# Side-chain swaps in a minibinder against a Holophagaceae DUF61 family protein

The site on this DUF61 family protein from Holophagaceae posed a problem of mixed chemistry. Phenylalanine, proline, leucine, cysteine and methionine side chains shared a surface of helices and loops with an arginine, an asparagine and two acidic residues. A binder covering such a surface has to exclude water from the nonpolar groups without leaving the polar ones short of partners.

Target sequence: MESHKRPPVGPEEAFGRAFILPAKRARFIQFLANPRRRQEVLDRLGHGLPVIPELAREVPGPQDFPLELEKLLRGLGAGDGCHVIAYCLKADGKALPLREALNLVCMSEHGAILCCVPGRLAYYKPESPAPGILLELRPVT

Starting minibinder, 77 residues: YKETEEEKKEKREAKKQFKRDVEKIQAAHAARVKKLKKEGKSEEEAKEEYNAALDKALYKKHAALQAIEEKHKRLQQ

Predicted structure:
Amino acid sequence: MESHKRPPVGPEEAFGRAFILPAKRARFIQFLANPRRRQEVLDRLGHGLPVIPELAREVPGPQDFPLELEKLLRGLGAGDGCHVIAYCLKADGKALPLREALNLVCMSEHGAILCCVPGRLAYYKPESPAPGILLELRPVT
Amino acid sequence: YKETEEEKKEKREAKKQFKRDVEKIQAAHAARVKKLKKEGKSEEEAKEEYNAALDKALYKKHAALQAIEEKHKRLQQ
């Protein structure tokens, strides 16, 4: 008999718990997990994300290019893949190679979130001309 | 400093050129991948060249937008 075990926290829930403002966190996670409500989050990604401001910093150009962003993210611990939350439905909800995800983000006029290290490192690109935002939860010592 | 309507128009044109550049790069890459698959060849070199072409198009767009902004800042001085 299969046990009634909770699955591990997925990358989207980990992102929400780490980076979304406490007051908005539960709704964000629930909407992403519900296929009927997910589109509401995706439609607004380009317009802003209610993140914890202390964990967010703007990425200056020229670090807004795939090559430079890859160097930055790998230097902060990103691996070879990341989980994508994106207005682009072909990529949304998928794990992509990091460079492929960065190409998509840097070429897109729409919003996206790259979950590079679940619950610890992400990159959020709002709609142009707003700058990309690095989200980092540093380990507590 | 405030962005003029002429500056906005020039930036829109630069972004449209970027979209055309990307579409051409994507079409060329798709054709090359199709040929490599038909011949049973590795796609790794094509992927590297595709990424390099996209990087070049992005740098070209950035340079154009910067030049437009610098030009219009000088015109307001």
């Amino acid at each position: 008999m299969e046990s009634h075990k909770r699955p591990p926290v997925g990358p989207e829930e980990a992102f929400g718990r780490a980076f979304i403002l406490p007051a908005k966190r539960a709704r964000f996670i629930q909407f992403l997990a519900n296929p009927r409500r997910r589109q509401e989050v995706l439609d607004r990604l380009g317009h802003g994300l209610p993140v914890i401001p202390e964990l967010a910093r703007e990425v200056p150009g020229p670090q807004d290019f795939p090559l430079e962003l890859e160097k930055l993210l790998r230097g902060l611990g990103a691996g070879d893949g990341c989980h994508v939350i994106a207005y682009c439905l072909k990529a949304d909800g998928k794990a992509l190679p990091l460079r492929e995800a960065l190409n998509l983000v840097c070429m897109s006029e729409h919003g996206a979130i790259l979950c590079c290290v679940p619950g610890r490192l992400a990159y959020y690109k709002p709609e142009s001309p707003a700058p990309g935002i690095l989200l980092e939860l540093r380990p507590v010592t | 400093y405030k962005e003029t309507e002429e500056e906005k128009k020039e930036k829109r044109e630069a972004k449209k050129q970027f979209k055309r550049d990307v579409e051409k790069i994507q079409a060329a890459h798709a054709a090359r991948v199709k040929k490599l698959k038909k011949e049973g060849k590795s796609e790794e070199e094509a992927k590297e060249e595709y990424n390099a072409a996209l990087d070049k198009a992005l740098y070209k767009k950035h340079a154009a937008l910067q030049a437009i902004e610098e030009k219009h800042k000088r015109l307001q001085q």

All structures and binding outcomes described here were computed predictions, not measurements.

In the starting design, binder helix 1 placed Phe18 and Val22 against target Met107. Helix 2 supplied the rest of the interface: Asn51, Leu54 and Asp55 met target Arg99, Asn103 and Met107, while Leu58, Tyr59 and His62 covered target Phe65, Pro66 and Cys106. Each mutant was made from, and compared with, the best design up to that point, called the baseline.

## D55M

D55M was predicted to be severely damaging. Binder Asp55 had formed a salt bridge with target Arg99, which a neutral methionine cannot do. The mutant could not be placed reliably on the target, so loss of that charge pair is only an inferred cause.

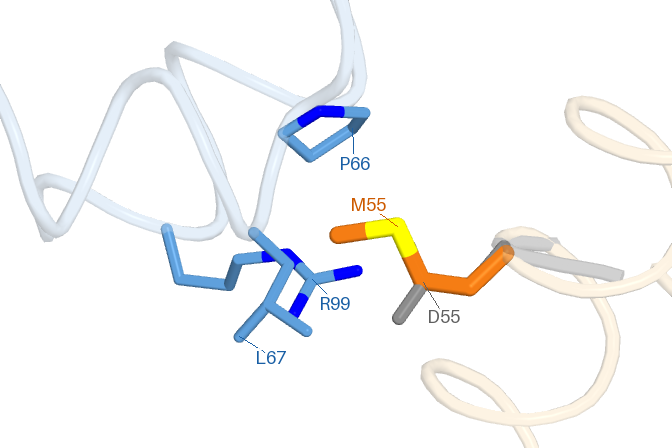
D55M overlaid on the baseline pose, with the old side chain in gray, the new one in orange and target Pro66, Leu67 and Arg99 in blue. Each close-up shows one of several predicted models, with close polar atoms joined by dashes; the text follows the consensus of the predictions, so the two can differ.

## N51S

Predicted affinity decreased sharply with N51S. Binder Asn51 had rested against target Arg99, shared a backbone hydrogen bond with it, and hydrogen-bonded to target Asn103. Serine is also polar but may be too short to span both residues. No trustworthy pose emerged to check this.

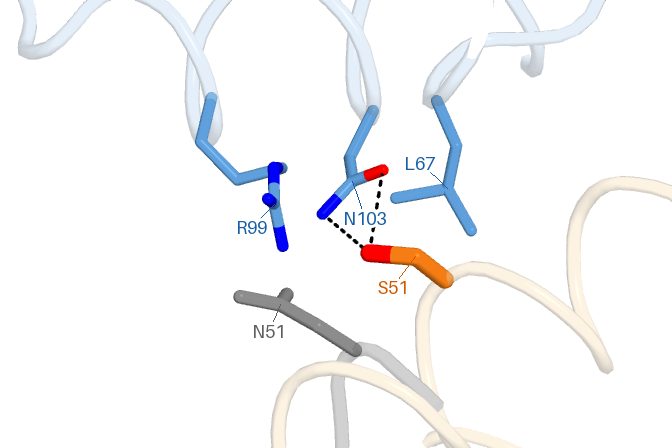
N51S beside target Leu67, Arg99 and Asn103.

## K61R

The helix 2 swap K61R was predicted to be advantageous and entered the baseline. Binder Lys61 had no consistent partner, whereas Arg61 formed a salt bridge with target Asp64 and a hydrogen bond to the backbone of target Cys106. The charge was unchanged, so the gain probably came from arginine's longer reach and wider spread of hydrogen-bond donors.

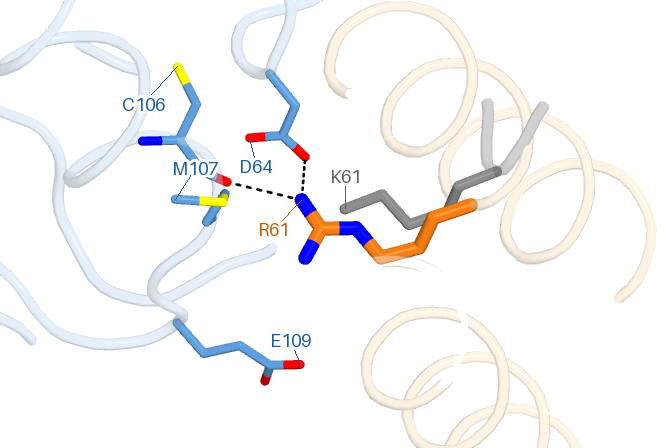
K61R with target Asp64, Cys106, Met107 and Glu109.

## K15L+L54M

Together, K15L+L54M caused a large decrease in predicted affinity. In the baseline, Lys15 on binder helix 1 lay against target Glu109 and formed a salt bridge with it, but leucine only grazed that residue. On helix 2, Met54 kept the contact that Leu54 had made with target Met107 and lost the one with Asn103. Either loss, or both, could have been responsible.

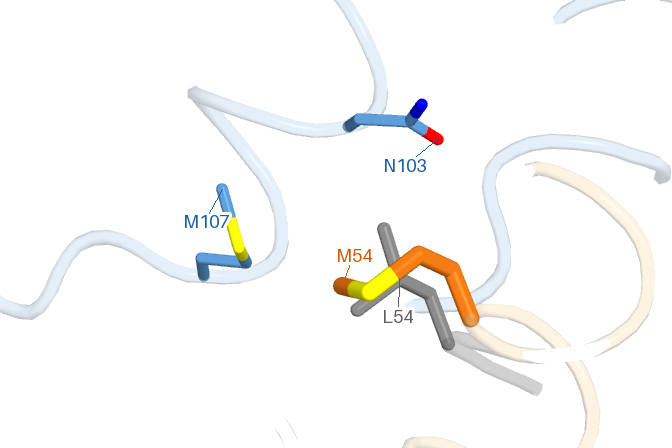
The L54M swap facing target Asn103 and Met107.

## Y59L

Y59L was predicted to be damaging. Both tyrosine and leucine at this helix 2 position sat against target Phe65, so no lost partner explained the result. A broad, flat side chain may suit the phenyl ring better than a branched aliphatic one.

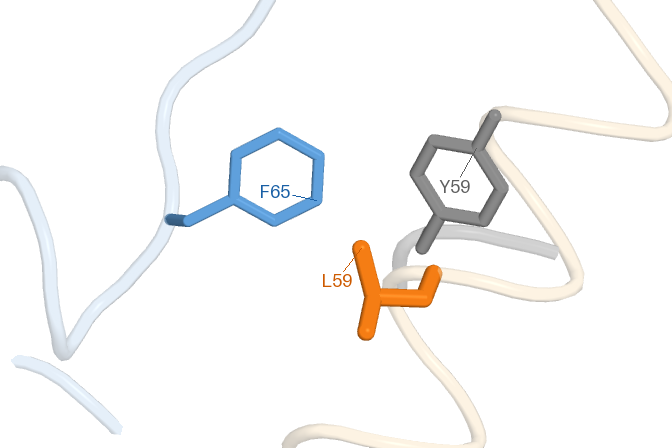
Y59L next to target Phe65.

## L58I

With L58I, predicted affinity decreased steeply. Binder Leu58 had touched target Asp64, Pro66 and Cys106 in the baseline, while Ile58 touched Phe65 and Pro66. Isoleucine has the same size as leucine but branches closer to the backbone, a shape that may have kept it from filling the space toward target Cys106.

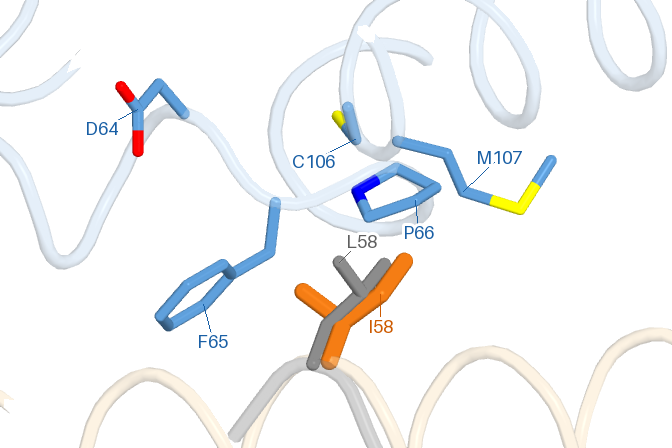
L58I among target Asp64, Phe65, Pro66, Cys106 and Met107.

## E49K+L58F

Predicted affinity increased greatly with E49K+L58F, and both swaps joined K61R in the baseline. Binder Phe58 kept leucine's contacts with target Pro66 and Cys106 and exchanged Asp64 for Phe65 and Met107, spanning the nonpolar part of the site. Binder His62 also gained a contact with target Pro62, although binder Arg61 lost its salt bridge to Asp64.

Position 49, also on helix 2, made no lasting target contact as glutamate or lysine. The aromatic ring was therefore the likelier source of the gain, but neither swap was tested alone, and a charge reversal can act at a distance.

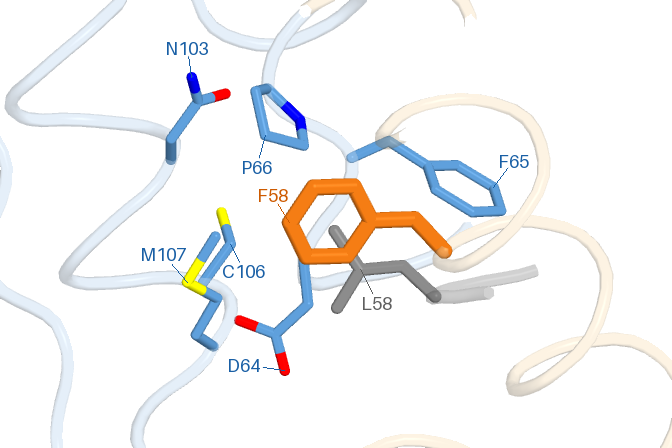
The L58F swap with target Asp64, Phe65, Pro66, Asn103, Cys106 and Met107.

## D55E+F58Q

The D55E+F58Q mutant was predicted to be highly damaging. Glutamate kept the charge that had paired with target Arg99 but carried it on a longer side chain. Glutamine put a polar amide where the ring had met target Phe65, Pro66, Cys106 and Met107. Both were plausible liabilities, but the new contacts were unknown because the mutant had no dependable pose.

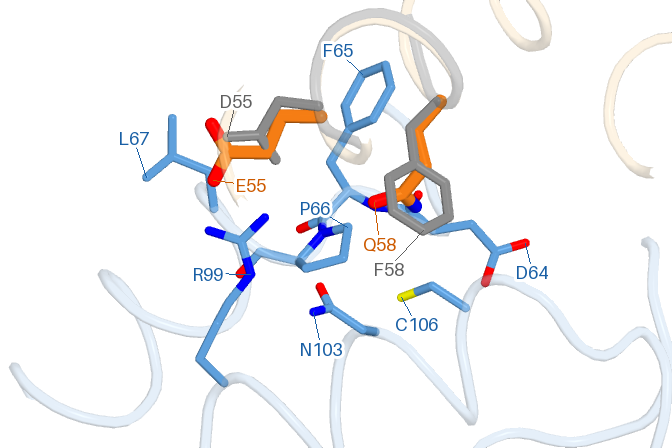
D55E+F58Q overlaid on the baseline pose, near target Phe65, Pro66, Arg99 and Cys106.

## L54S

L54S brought a large decrease in predicted affinity. Binder Leu54 had nestled against target Asn103 and Met107, and serine hardly reached either. The small hydroxyl side chain probably left a gap where leucine had supplied nonpolar bulk.

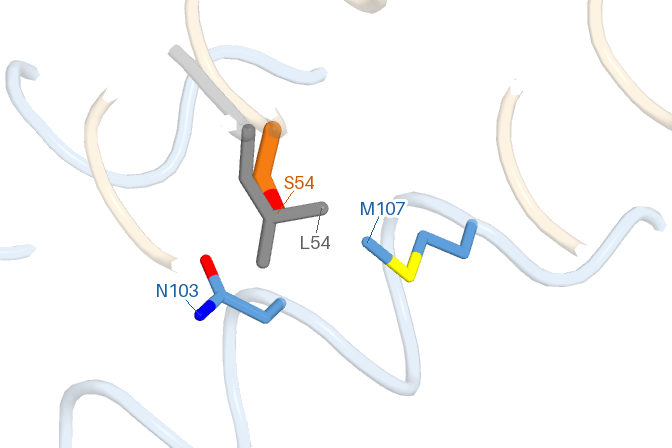
L54S opposite target Asn103 and Met107.

## R61K

The reversion R61K was predicted to be damaging. Binder Arg61 had hydrogen-bonded to the backbone of target Cys106, which lysine merely brushed, and binder Phe18 lost contact with target Met107. Arginine was thus preferred even in a baseline lacking the Asp64 salt bridge, suggesting that the backbone hydrogen bond had value of its own.

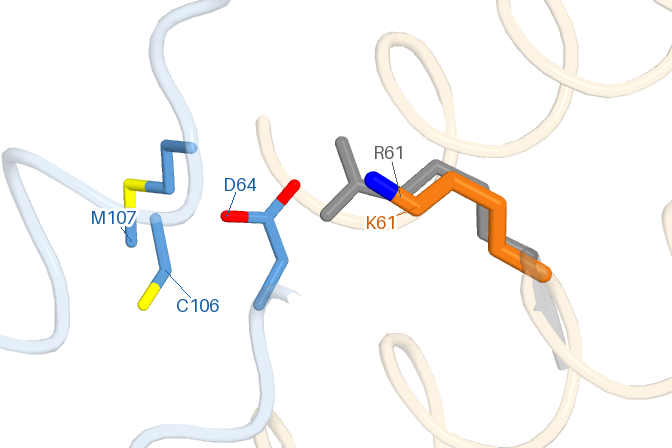
R61K near target Asp64, Cys106 and Met107.

## R61W

For R61W, predicted affinity decreased greatly. Tryptophan gave up the hydrogen bond to target Cys106 and found no stable contact instead. Binder Phe18 and Leu54 both came away from target Met107. A new salt bridge from binder Lys19 to target Glu109 and a contact between binder Asp55 and target Leu67 evidently did not compensate.

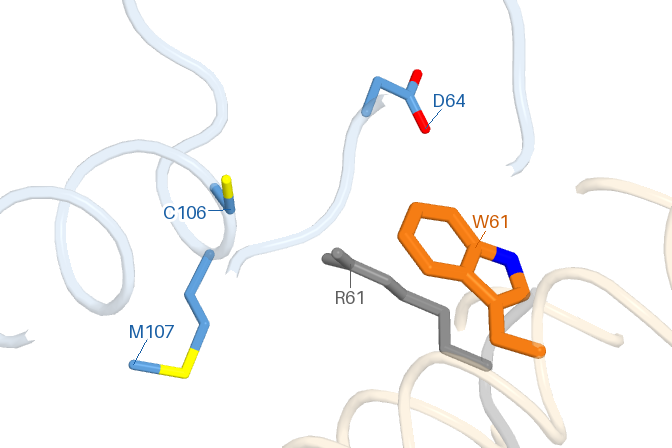
R61W alongside target Asp64, Cys106 and Met107.

## D55S+F58L

D55S+F58L was predicted to be strongly damaging. Binder Ser55 hydrogen-bonded to target Asn103 in place of the salt bridge to Arg99. Binder Leu58 touched target Pro66, Asn103, Cys106 and Met107 but missed Phe65.

Elsewhere, binder Asn51 switched its backbone hydrogen bond from target Arg99 to Asn103 and met target Glu100, while binder Lys15 lost its hold on target Glu109. These changes suggested a shift in how the binder sat, which could not be assigned to either swap alone.

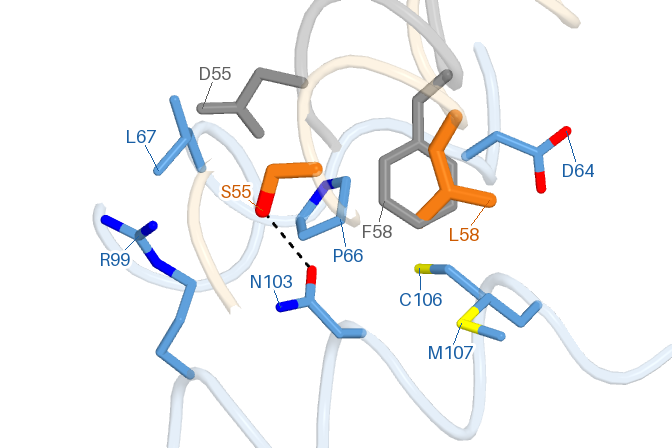
D55S+F58L with target Pro66, Arg99, Asn103, Cys106 and Met107.

## F18L+D55Y

A steep decrease in predicted affinity followed F18L+D55Y. The swaps removed the helix 1 ring that had leaned on target Met107 and the carboxylate that had paired with target Arg99. The resulting pose was too uncertain to interpret. Every mutant that replaced binder Asp55 fared far worse than its baseline, although only D55M isolated that position.

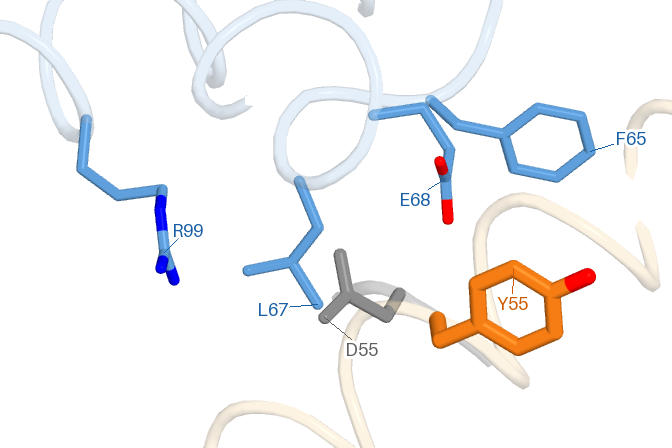
The D55Y swap amid target Phe65, Leu67, Glu68 and Arg99.

## Y59D

Predicted affinity decreased with Y59D. Binder Tyr59 had lain against target Phe65, which aspartate scarcely touched, and binder His62 lost its contact with target Pro62. A short, charged side chain was probably poor cover for the phenyl ring.

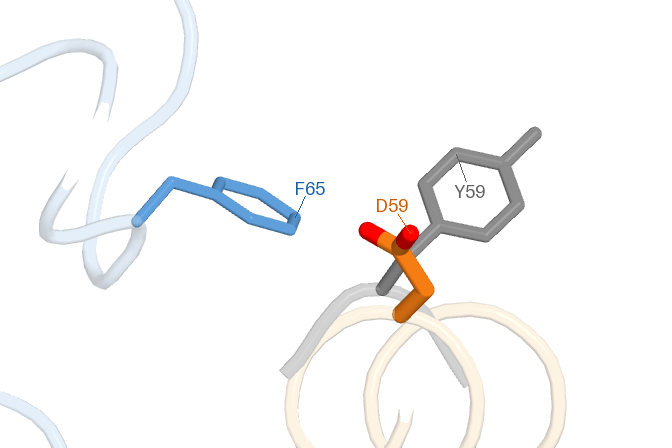
Y59D beside target Phe65.

## F18M+R61M

The double swap F18M+R61M was predicted to be very damaging. Binder Met18 still met target Met107, as phenylalanine had, but Met61 could not donate the hydrogen bond to target Cys106 and had no regular partner. Binder Leu54 left target Met107, and binder Asp55 picked up target Leu67. The resemblance to R61W pointed toward position 61, without excluding a cost from F18M.

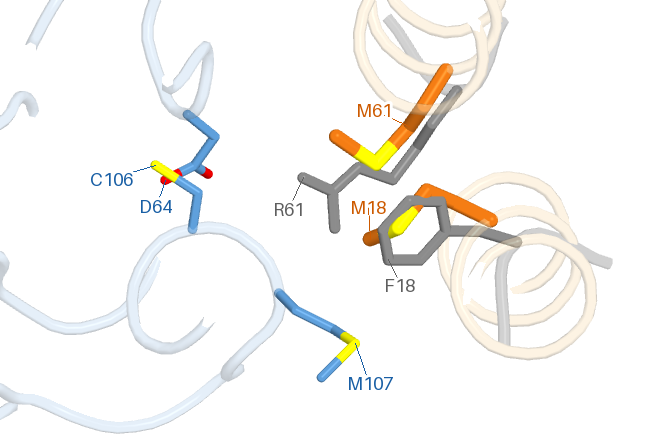
F18M+R61M around target Asp64, Cys106 and Met107.

## Y59R+R61K

With Y59R+R61K, predicted affinity decreased. Binder Arg59 made only glancing contact with target Phe65, tyrosine's former partner. Binder Lys61 lacked the hydrogen bond to target Cys106 and just skimmed Asp64. R61K alone had produced a similar setback, so this mutant showed no clear added cost from Y59R.

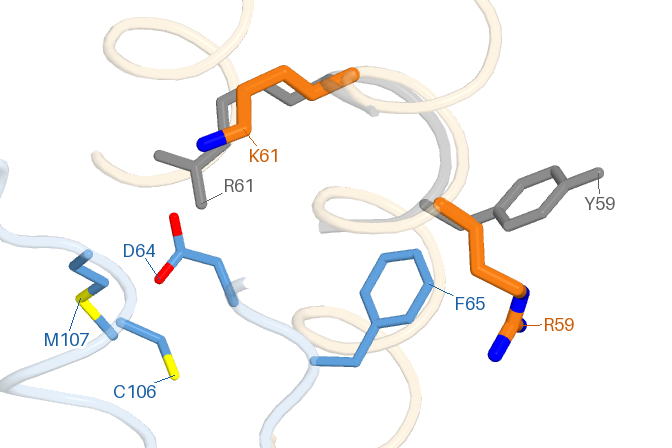
Y59R+R61K with target Asp64, Phe65, Cys106 and Met107.

## Y59R+Q66E

Y59R+Q66E was predicted to be tolerated, with about the same result as the baseline, which was retained. Here binder Arg59 did settle against target Phe65, while position 66 on binder helix 2 had no persistent target contact before or after. Arginine's flat guanidinium group may have stood in for the tyrosine ring in a way that leucine and aspartate could not, though an offsetting effect of Q66E remained possible.

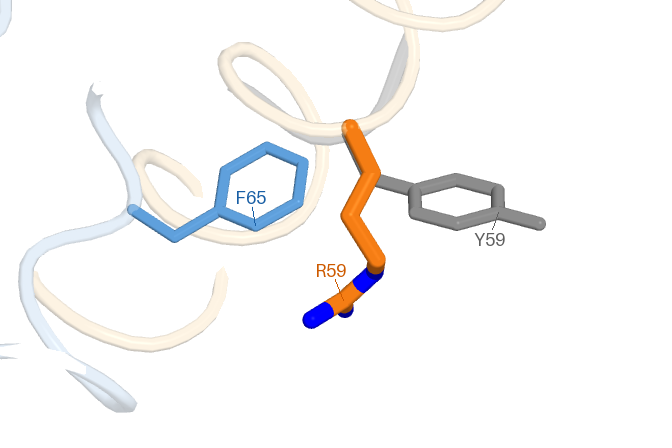
The Y59R swap next to target Phe65.

## Final design: E49K+L58F+K61R

The best design overall carried E49K+L58F+K61R. Its predicted affinity was far higher than that of the starting design, and its interface was modelled with confidence.

Final sequence: YKETEEEKKEKREAKKQFKRDVEKIQAAHAARVKKLKKEGKSEEEAKEKYNAALDKAFYKRHAALQAIEEKHKRLQQ

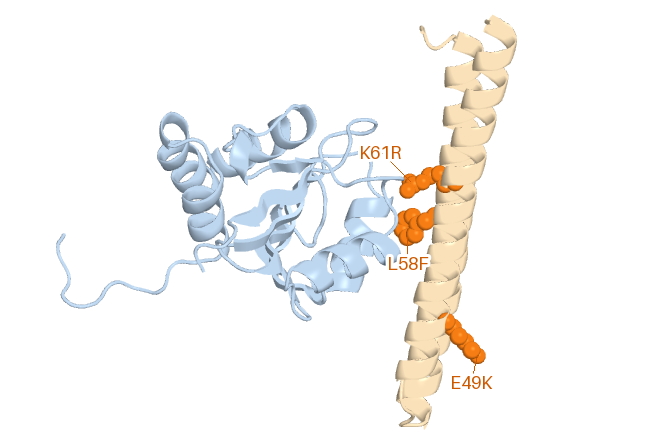
The whole final complex, with the target in pale blue, the binder in pale orange and the side chains changed by E49K+L58F+K61R as orange spheres.

## What the predictions favored

The predictions favored a nonpolar center on binder helix 2. The best design had phenylalanine at position 58, reaching target Phe65, Pro66, Cys106 and Met107, and leucine at 54 against target Asn103 and Met107. Position 59 appeared to need a large side chain with a flat group for target Phe65, either tyrosine or possibly arginine. Binder Phe18 and Val22 on target Met107, and binder His62 on target Pro62 and Phe65, completed the packing, though none was tested alone.

Around that center, the predictions favored specific polar side chains on the binder: Asp55 for the charge of target Arg99, Asn51 for target Arg99 and Asn103, and Arg61 for the backbone of target Cys106. Binder Lys15 paired with target Glu109, but its separate contribution was not established.

The predictions argued against shrinking binder positions 51 or 54 to serine, removing the charge at 55, placing a beta-branched residue at 58, or using leucine or aspartate at 59. Every alternative to arginine tried at 61 was also disfavored. Even conservative swaps such as L58I and R61K decreased predicted affinity, suggesting that this site rewards exact shape and reach as well as a matching chemical class.